User: I want to learn what makes a nanobody better against an OsmC family protein from a Flavobacteriales bacterium.
Target sequence: MESTQRSVTAELSGAPYTTRITSRGLELVADEPGDHGGADLGMRPHEILLGALASCTAITVRMYADRKQWDVGPIRVTATMDRKQEGREVETNIALTLGVSNAMPADQRERLLQIAGLCPVHRTLQSPIAISMSLEA
Starting nanobody: QVKLEESGGGLVQAGGSLRLSCAASGSISSSNIMGWFRQAPGKEREFVADIMSRFGNTYYADSVKGRFTIYRDNYKNTVYLQMNSLKPEDTAVYYCNAFVPSTLRDYWGQGTQVTVSS

In silico complex, binder last:
């Protein structure tokens, strides 16, 4: 069994709600829109979640295609979340569409679709997730 | 560490058959794609066939469709390539490959020679 650890830090230290997210010296910005009291200077947390899934899907497709020397051209992945909340119950559906810019035979496109669903982030979101909380010492 | 070991190569007459085996040792994710590539002298390596661990979905290069069959034994983490109706142009070193999408890891065997004589 292979185990890996990934870590990010989110810091909200200024005005509501611009939040700086860092890992390995790289940076993203999260925020909320103005009608939710934010400064609209970054993507909302759910949009970042969808972006992680979409980018992982695109990367996985590209890696598989490269091994086969299939020239797919630019890849576009669109992820759409439909989230329903009733009290404490939450139901979430995420739909993804995959587009490749170059023409490909239908059997190759179908294979890419099969591979797209196997990326690490897909696997993580479709597996049991334990989340724990603690305070810094 | 995953290690791939191929076997089953050799010399065969045109029209004959061979079965290649590839055994994966070490810890490999149960959701993987194993398969075969080949490289003939003076040519670039080319894809032959692969099989997904989940539900056994297979995919073949056009040049081998109808002649080669890929299948696996998940208990042994072993993939087989049954090669029938072999032609001289199938002569190549055949490499086992394992791709693990959930970790984006890629593993290669050392290769096994297949020679098809006319």
């Amino acid at each position: 069994m292979e185990s890996t650890q990934r870590s990010v830090t989110a810091e909200l230290s200024g005005a509501p709600y611009t939040t700086r997210i860092t890992s390995r010296g790289l940076e993203l910005v999260a925020d909320e829109p103005g009608d939710h009291g934010g400064a609209d200077l970054g993507m909302r947390p759910h949009e970042i979640l969808l972006g992680a899934l979409a980018s992982c899907t695109a990367i996985t497709v590209r890696m598989y295609a490269d091994r086969k020397q299939w020239d797919v051209g630019p890849i576009r992945v669109t992820a759409t979340m439909d989230r329903k909340q009733e009290g404490r119950e939450v139901e979430t559906n995420i739909a993804l569409t995959l587009g490749v810019s170059n023409a490909m035979p239908a059997d190759q496109r179908e294979r890419l679709l099969q591979i797209a669903g196997l990326c690490p982030v897909h696997r993580t979101l479709q597996s049991p997730i334990a989340i724990s909380m603690s305070l810094e010492a | 560490q995953v290690k791939l070991e191929e076997s089953g190569g050799g010399l065969v007459q045109a029209g004959g058959s061979l079965r290649l085996s590839c055994a994966a040792s070490g810890s490999i994710s149960s959701s993987n794609i194993m398969g075969w590539f080949r490289q003939a002298p003076g040519k670039e390596r080319e894809f032959v066939a692969d099989i997904m661990s989940r539900f056994g979905n297979t995919y073949y290069a056009d040049s081998v469709k109808g002649r080669f069959t890929i299948y696996r034994d998940n208990y042994k983490n072993t993939v087989y390539l049954q090669m029938n109706s072999l032609k001289p142009e199938d002569t190549a070193v055949y490499y086992c490959n394992a791709f693990v999408p959930s970790t984006l890891r890629d593993y290669w065997g050392q290769g096994t020679q297949v020679t098809v004589s006319s």
How does this starting design sit?

Advisor: It lies mainly across target helices, with all three CDR loops and some framework residues involved. Numbering is sequential along each chain, not an antibody scheme. In CDR2, binder Asp50 hydrogen-bonds to target Tyr64 and forms salt bridges with target Lys68 and Arg111, while binder Tyr59 packs on target Trp70, Asp107 and Arg111 and hydrogen-bonds to Asp107. In CDR3, binder Phe99 and Leu104 cover a greasy patch around target Met63, binder Asp106 pairs with target Arg67, and binder Arg105 pairs with target Glu2. Structures and outcomes here are all model predictions; nothing has been tested at the bench, so real binding is unknown.

User: What does Asn57→Gln do in CDR2?

Advisor: Predicted binding is unchanged, so the starting design remains the best design so far. Asn57 makes only light contact with target Arg111 and Gln114, and Gln57 does the same. Both side chains are polar and uncharged, which probably explains the tie.

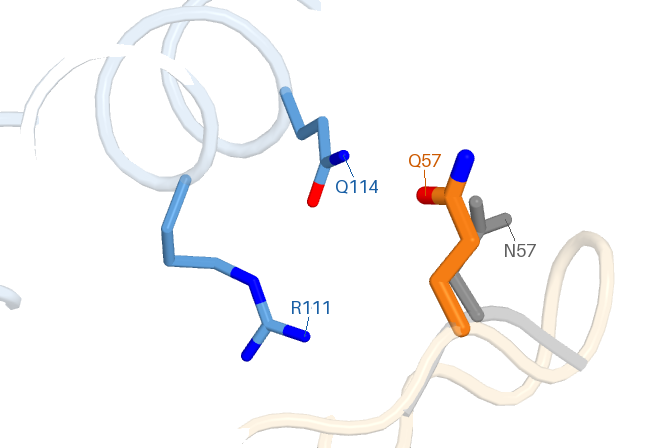
Asn57→Gln on the binder, old side chain gray and new one orange, beside target Arg111 and Gln114 in blue. The close-ups each come from a single predicted structure, whose polar contacts are dashed; the text goes by what most predictions agree on, which may be fewer bonds.

User: Now a CDR2 variant: Asp50→Ser + Met52→Asn + Thr58→Trp?

Advisor: It is far inferior by the score and is not carried forward. Asp50 holds the charged contacts described above, Met52 packs on target Arg111, Gln114 and Leu118, and Thr58 only grazes Arg111. The model offers no reliable pose for the variant, so its new contacts can't be read. Serine's lack of charge at position 50 is a likely contributor, but the three substitutions aren't separated.

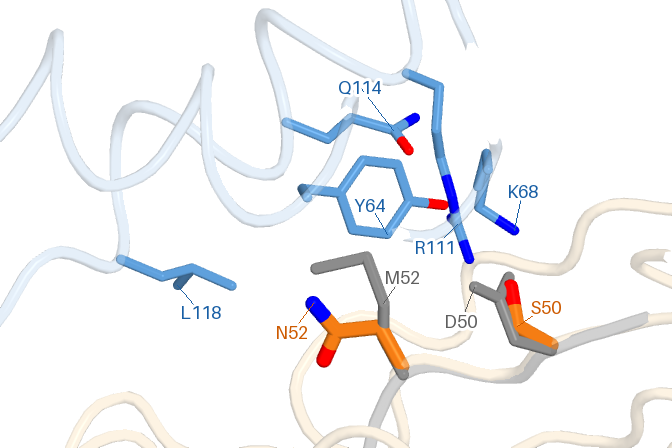
Asp50→Ser and Met52→Asn, laid onto the earlier design's pose, near target Tyr64, Lys68, Arg111, Gln114 and Leu118.

User: What about one substitution in each CDR: Ser27→Val + Asn57→Asp + Asp106→Glu?

Advisor: This variant is level with the best design so far in silico, and the starting design stays in place. Ser27 uses its side chain to hydrogen-bond to the backbone of target Met1; Val27 can't, and only brushes Met1. Asp57 keeps the light contacts of Asn57, and Glu106 keeps the salt bridge with target Arg67. Elsewhere, binder Ile33 gains packing on target Tyr64 while binder Glu44 loses its hydrogen bond to target Gln69. Small gains and losses may cancel.

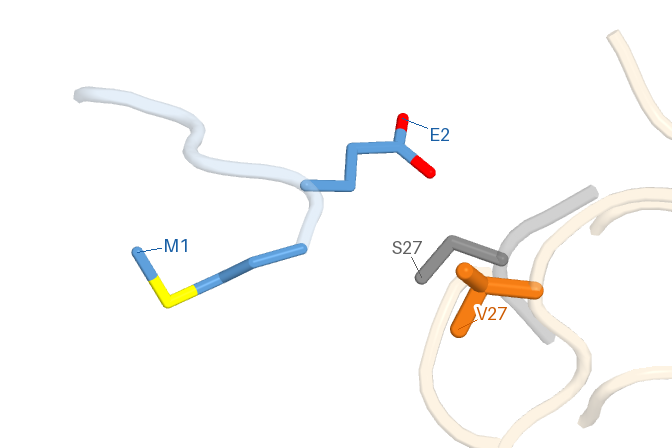
Ser27→Val in CDR1 of the binder, next to target Met1 and Glu2.

User: And Asp50→Ala + Tyr59→Trp + Pro101→Phe?

Advisor: Predicted binding is weaker, and the variant is dropped. Asp50 and Tyr59 both make polar contacts with the target, while Pro101 packs on target Leu118. No dependable pose comes back for the replacements. Alanine cannot supply the charge that Asp50 offers Lys68 and Arg111, which plausibly hurts, though the share of each substitution is unknown.

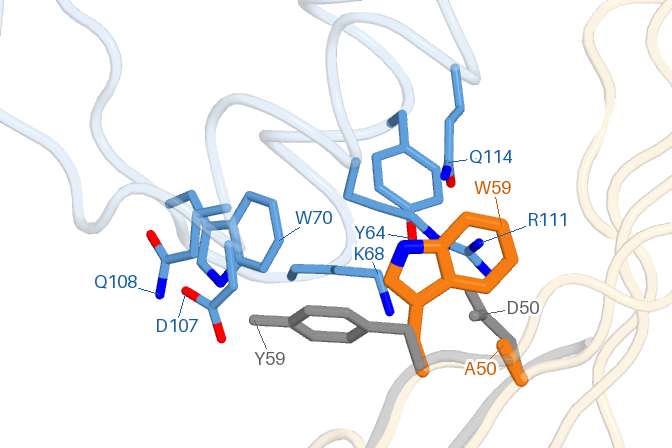
Asp50→Ala and Tyr59→Trp, laid onto the earlier design's pose, around target Tyr64, Lys68, Trp70, Asp107, Gln108, Arg111 and Gln114.

User: Suppose Asp50 stays, and the variant is Tyr59→Asn + Pro101→Arg?

Advisor: It underperforms the starting design in silico, which is therefore kept. Tyr59 combines packing on target Trp70 with a hydrogen bond to target Asp107. Asparagine is polar but has no aromatic ring, so lost packing is a reasonable suspicion. Arg101 also replaces a compact residue resting on target Leu118. The predicted placement is too uncertain to divide the blame.

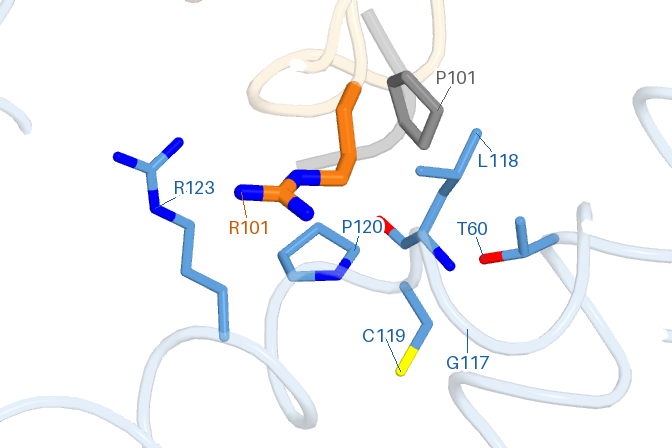
Pro101→Arg in CDR3 of the binder, facing target Thr60, Gly117, Leu118, Cys119, Pro120 and Arg123.

User: How does Ser31→Asn + Asp50→Gly fare?

Advisor: It is predicted to bind much more weakly, so the starting design still leads. Ser31 only skims target Leu118 and Arg123, whereas Asp50 is at the centre of the charged cluster. Glycine has no side chain to answer target Lys68 and Arg111, which probably matters more than the change at 31. That remains an inference, since the two come together and the variant's pose is unclear.

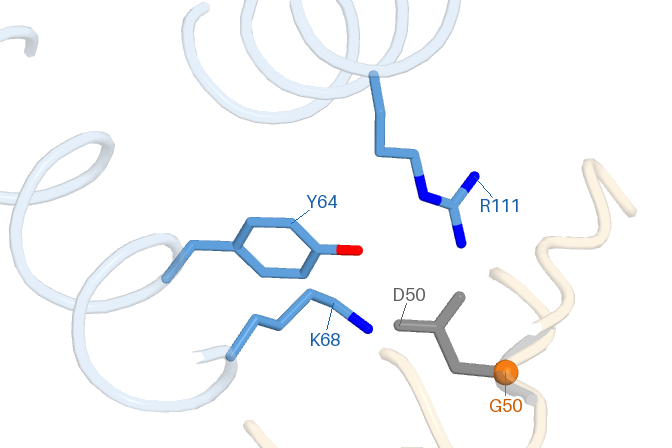
Asp50→Gly, laid onto the earlier design's pose, with target Tyr64, Lys68 and Arg111.

User: Does Tyr59→Trp behave differently alongside Ser102→Arg?

Advisor: The pair is inferior by the score, and it goes no further. Trp59 is aromatic but lacks tyrosine's hydroxyl, and Ser102 packs on target Arg123, where a new arginine brings like charge. Either could contribute; the model doesn't settle on a pose that would show which.

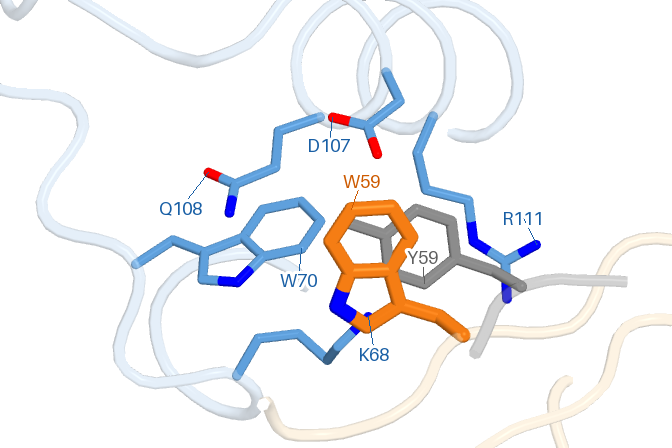
Tyr59→Trp in CDR2 of the binder, near target Lys68, Trp70, Asp107, Gln108 and Arg111.

User: What if Met52→Ile is made alone?

Advisor: Predicted binding is stronger, and this variant becomes the best design so far. Met52 packs on target Arg111, Gln114 and Leu118; Ile52 packs on Arg111, Ile115 and Leu118. The branched, greasy side chain seems to suit this partly hydrophobic surface. Nearby, binder Asp50 gains packing on target Tyr64, and the backbones of binder Asp50 and Asn57 each gain a hydrogen bond to target Arg111.

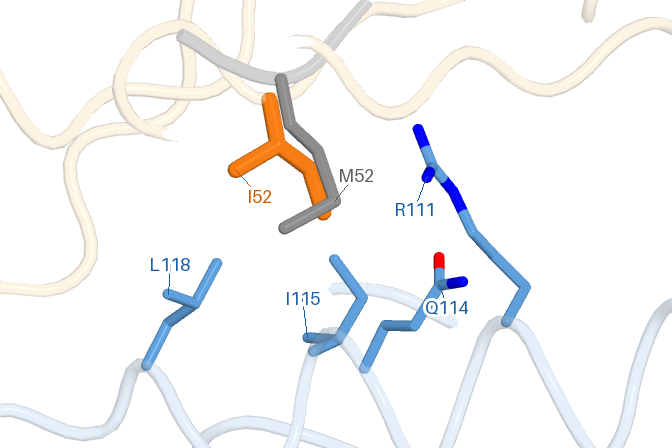
Met52→Ile in CDR2 of the binder, against target Arg111, Gln114, Ile115 and Leu118.

User: Building on Ile52, what about Ser31→Thr + Ile51→Pro + Arg54→Gln?

Advisor: That variant does far worse in silico, so the Ile52 design stands. There, Ser31 hydrogen-bonds to target Arg123, Ile51 lightly touches target Arg111, and Arg54 sits close to Arg123 with the same charge. Gln54 removes that clash of charges, yet the whole still falls. Proline at 51 may strain the loop, but with no trustworthy pose the cause stays open.

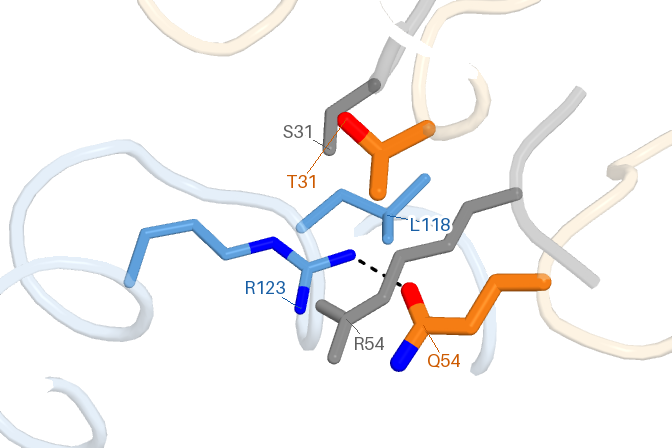
Ser31→Thr and Arg54→Gln on the binder, by target Leu118 and Arg123.

User: Turning to CDR3, what does Leu104→Thr do?

Advisor: Predicted binding is unchanged, and the Ile52 design is retained. Leu104 packs on target Met63 and Pro120; the smaller Thr104 keeps only Met63. Binder Phe37 also loses packing on target Arg67, and Pro101 loses Leu118. In return, binder Ile52 gains Gln114 and Ser102 gains Pro120, which may offset the losses.

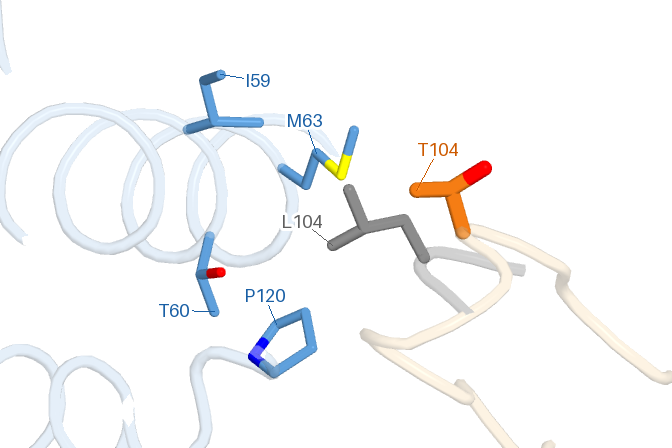
Leu104→Thr in CDR3 of the binder, beside target Ile59, Thr60, Met63 and Pro120.

User: And a charged pair there, Ser102→Glu + Leu104→Arg?

Advisor: This variant outperforms the Ile52 design in silico and replaces it as the best design so far. Arg104 packs on target Ile59, Met63 and Pro120 and hydrogen-bonds to target Thr60, so it reaches further than Leu104 did. Glu102 lightly touches target Pro120 and Arg123, where Ser102 grazed only Pro120. Arginine's length and polarity plausibly help, but the pair shares the credit.

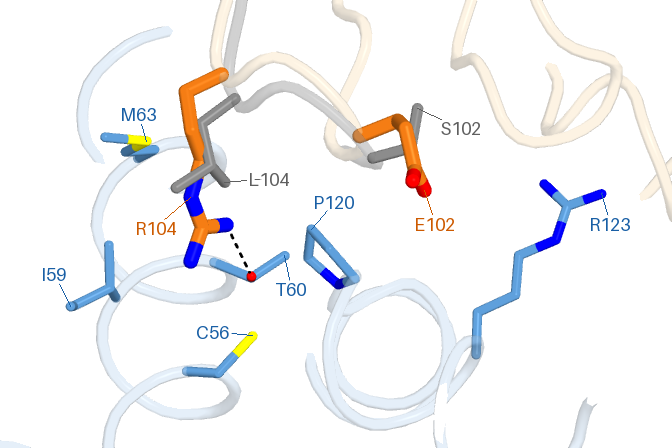
Ser102→Glu and Leu104→Arg on the binder, near target Cys56, Ile59, Thr60, Met63, Pro120 and Arg123.

User: With those two in place, how about Ile28→Thr + Ile33→Val + Thr103→Arg?

Advisor: It is predicted to bind more tightly, and all three substitutions are carried forward. Position 28 has no steady target contact before or after. Val33 touches target Tyr64, Ile115 and Leu118 more lightly than Ile33, and also grazes Arg111. Arg103 forms a salt bridge with target Glu2, where Thr103 had no steady contact. Binder Phe99 gains packing on target Thr60 and Tyr64, and Pro101 on Pro120. The new charge pairing is a likely help, though the trio isn't separated.

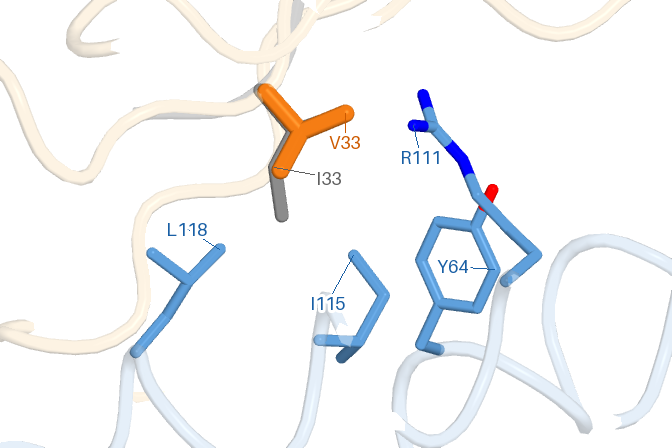
Ile33→Val in CDR1 of the binder, around target Tyr64, Arg111, Ile115 and Leu118.

User: Can Asp106→Glu on its own change anything?

Advisor: It ranks level with the best design so far, which stays as it is. Both Asp106 and Glu106 pack on target Arg67 and form a salt bridge with it. The shared negative charge probably matters more than the extra length.

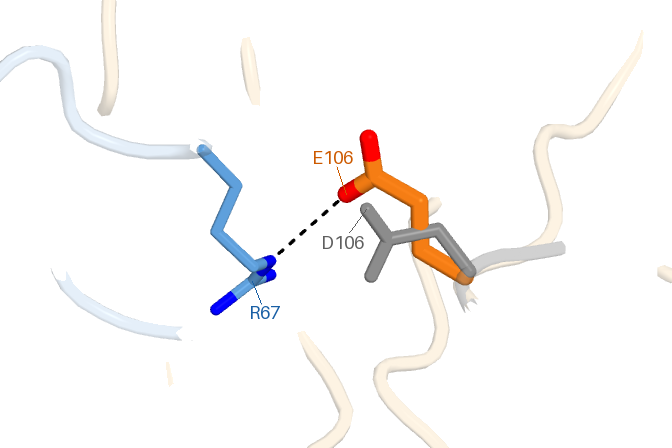
Asp106→Glu in CDR3 of the binder, facing target Arg67.

User: What if more acid is added, as Ser29→Asp + Asn32→Asp + Asp106→Glu?

Advisor: Predicted binding holds steady, with no reason to replace the current best. Asp29 turns the hydrogen bond from Ser29 to target Arg123 into a salt bridge. Residue 32 has no steady target contact either way, and Glu106 keeps its salt bridge with target Arg67 but not the packing. The contacts don't show why the added charge pairing brings no gain.

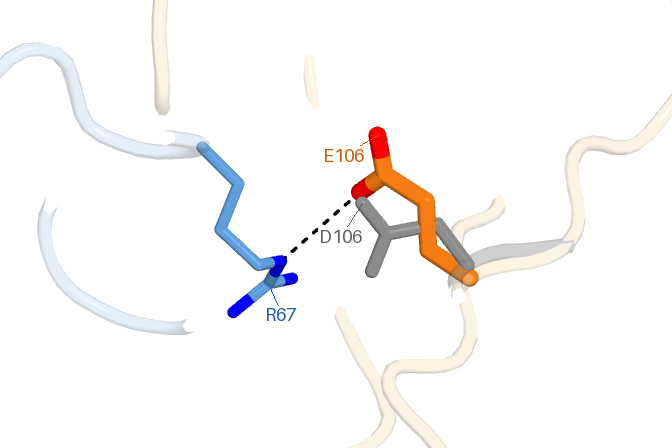
Asp106→Glu, within the variant that also changes binder residues 29 and 32, beside target Arg67.

User: And Asn32→Asp + Asn57→Leu?

Advisor: The variant is neither superior nor inferior by the score, so the best design so far is kept. Leu57 still packs on target Gln114, and its backbone still hydrogen-bonds to target Arg111. Because the backbone makes that bond, the side chain can plausibly change without losing it. Asp32, like Asn32, has no steady target contact.

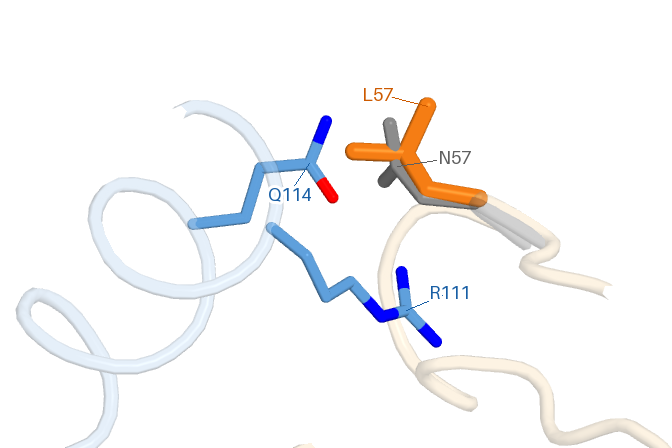
Asn57→Leu in CDR2 of the binder, next to target Arg111 and Gln114.

User: Which design comes out on top, and what does this target want from a binder?

Advisor: The best overall carries Ile28→Thr, Ile33→Val, Met52→Ile, Ser102→Glu, Thr103→Arg and Leu104→Arg. Its predicted binding is far stronger than the start's, with moderate confidence in the modelled interface.
Final nanobody: QVKLEESGGGLVQAGGSLRLSCAASGSTSSSNVMGWFRQAPGKEREFVADIISRFGNTYYADSVKGRFTIYRDNYKNTVYLQMNSLKPEDTAVYYCNAFVPERRRDYWGQGTQVTVSS

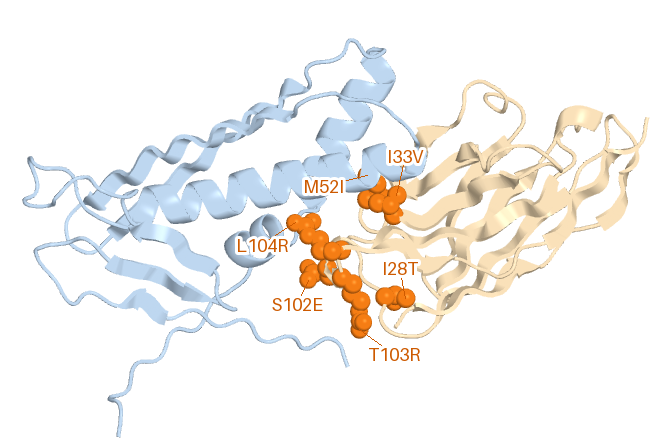
The whole final complex, target in pale blue and binder in pale orange, with side chains that differ from the start shown as orange spheres.

The predictions favor keeping an acid at binder position 50, facing target Tyr64, Lys68 and Arg111: every variant with Ser, Ala or Gly there scores worse, though always alongside other substitutions. They also favor Tyr59, which pairs aromatic packing with a hydrogen bond to target Asp107; Trp and Asn appear only in weaker combinations. Position 52 suits a greasy, branched side chain, and Met52→Ile is the clearest lesson because it is tested alone.

In CDR3, an acid at 106 answers target Arg67, and Asp and Glu serve about equally. Long, basic side chains look useful at 103, near target Glu2, and at 104, which spans target Ile59, Thr60, Met63 and Pro120, but each arrives with other substitutions. At 102, near target Arg123, Glu features in a stronger variant and Arg in a weaker one, which hints at avoiding added positive charge there. Keeping Pro101 is the cautious choice, since Phe and Arg appear only in losing combinations.

Position 57 tolerates Gln, Asp and Leu, so it offers freedom more than gain. Above all, the predictions advise against giving up the charged and aromatic anchors in CDR2 for small or uncharged replacements.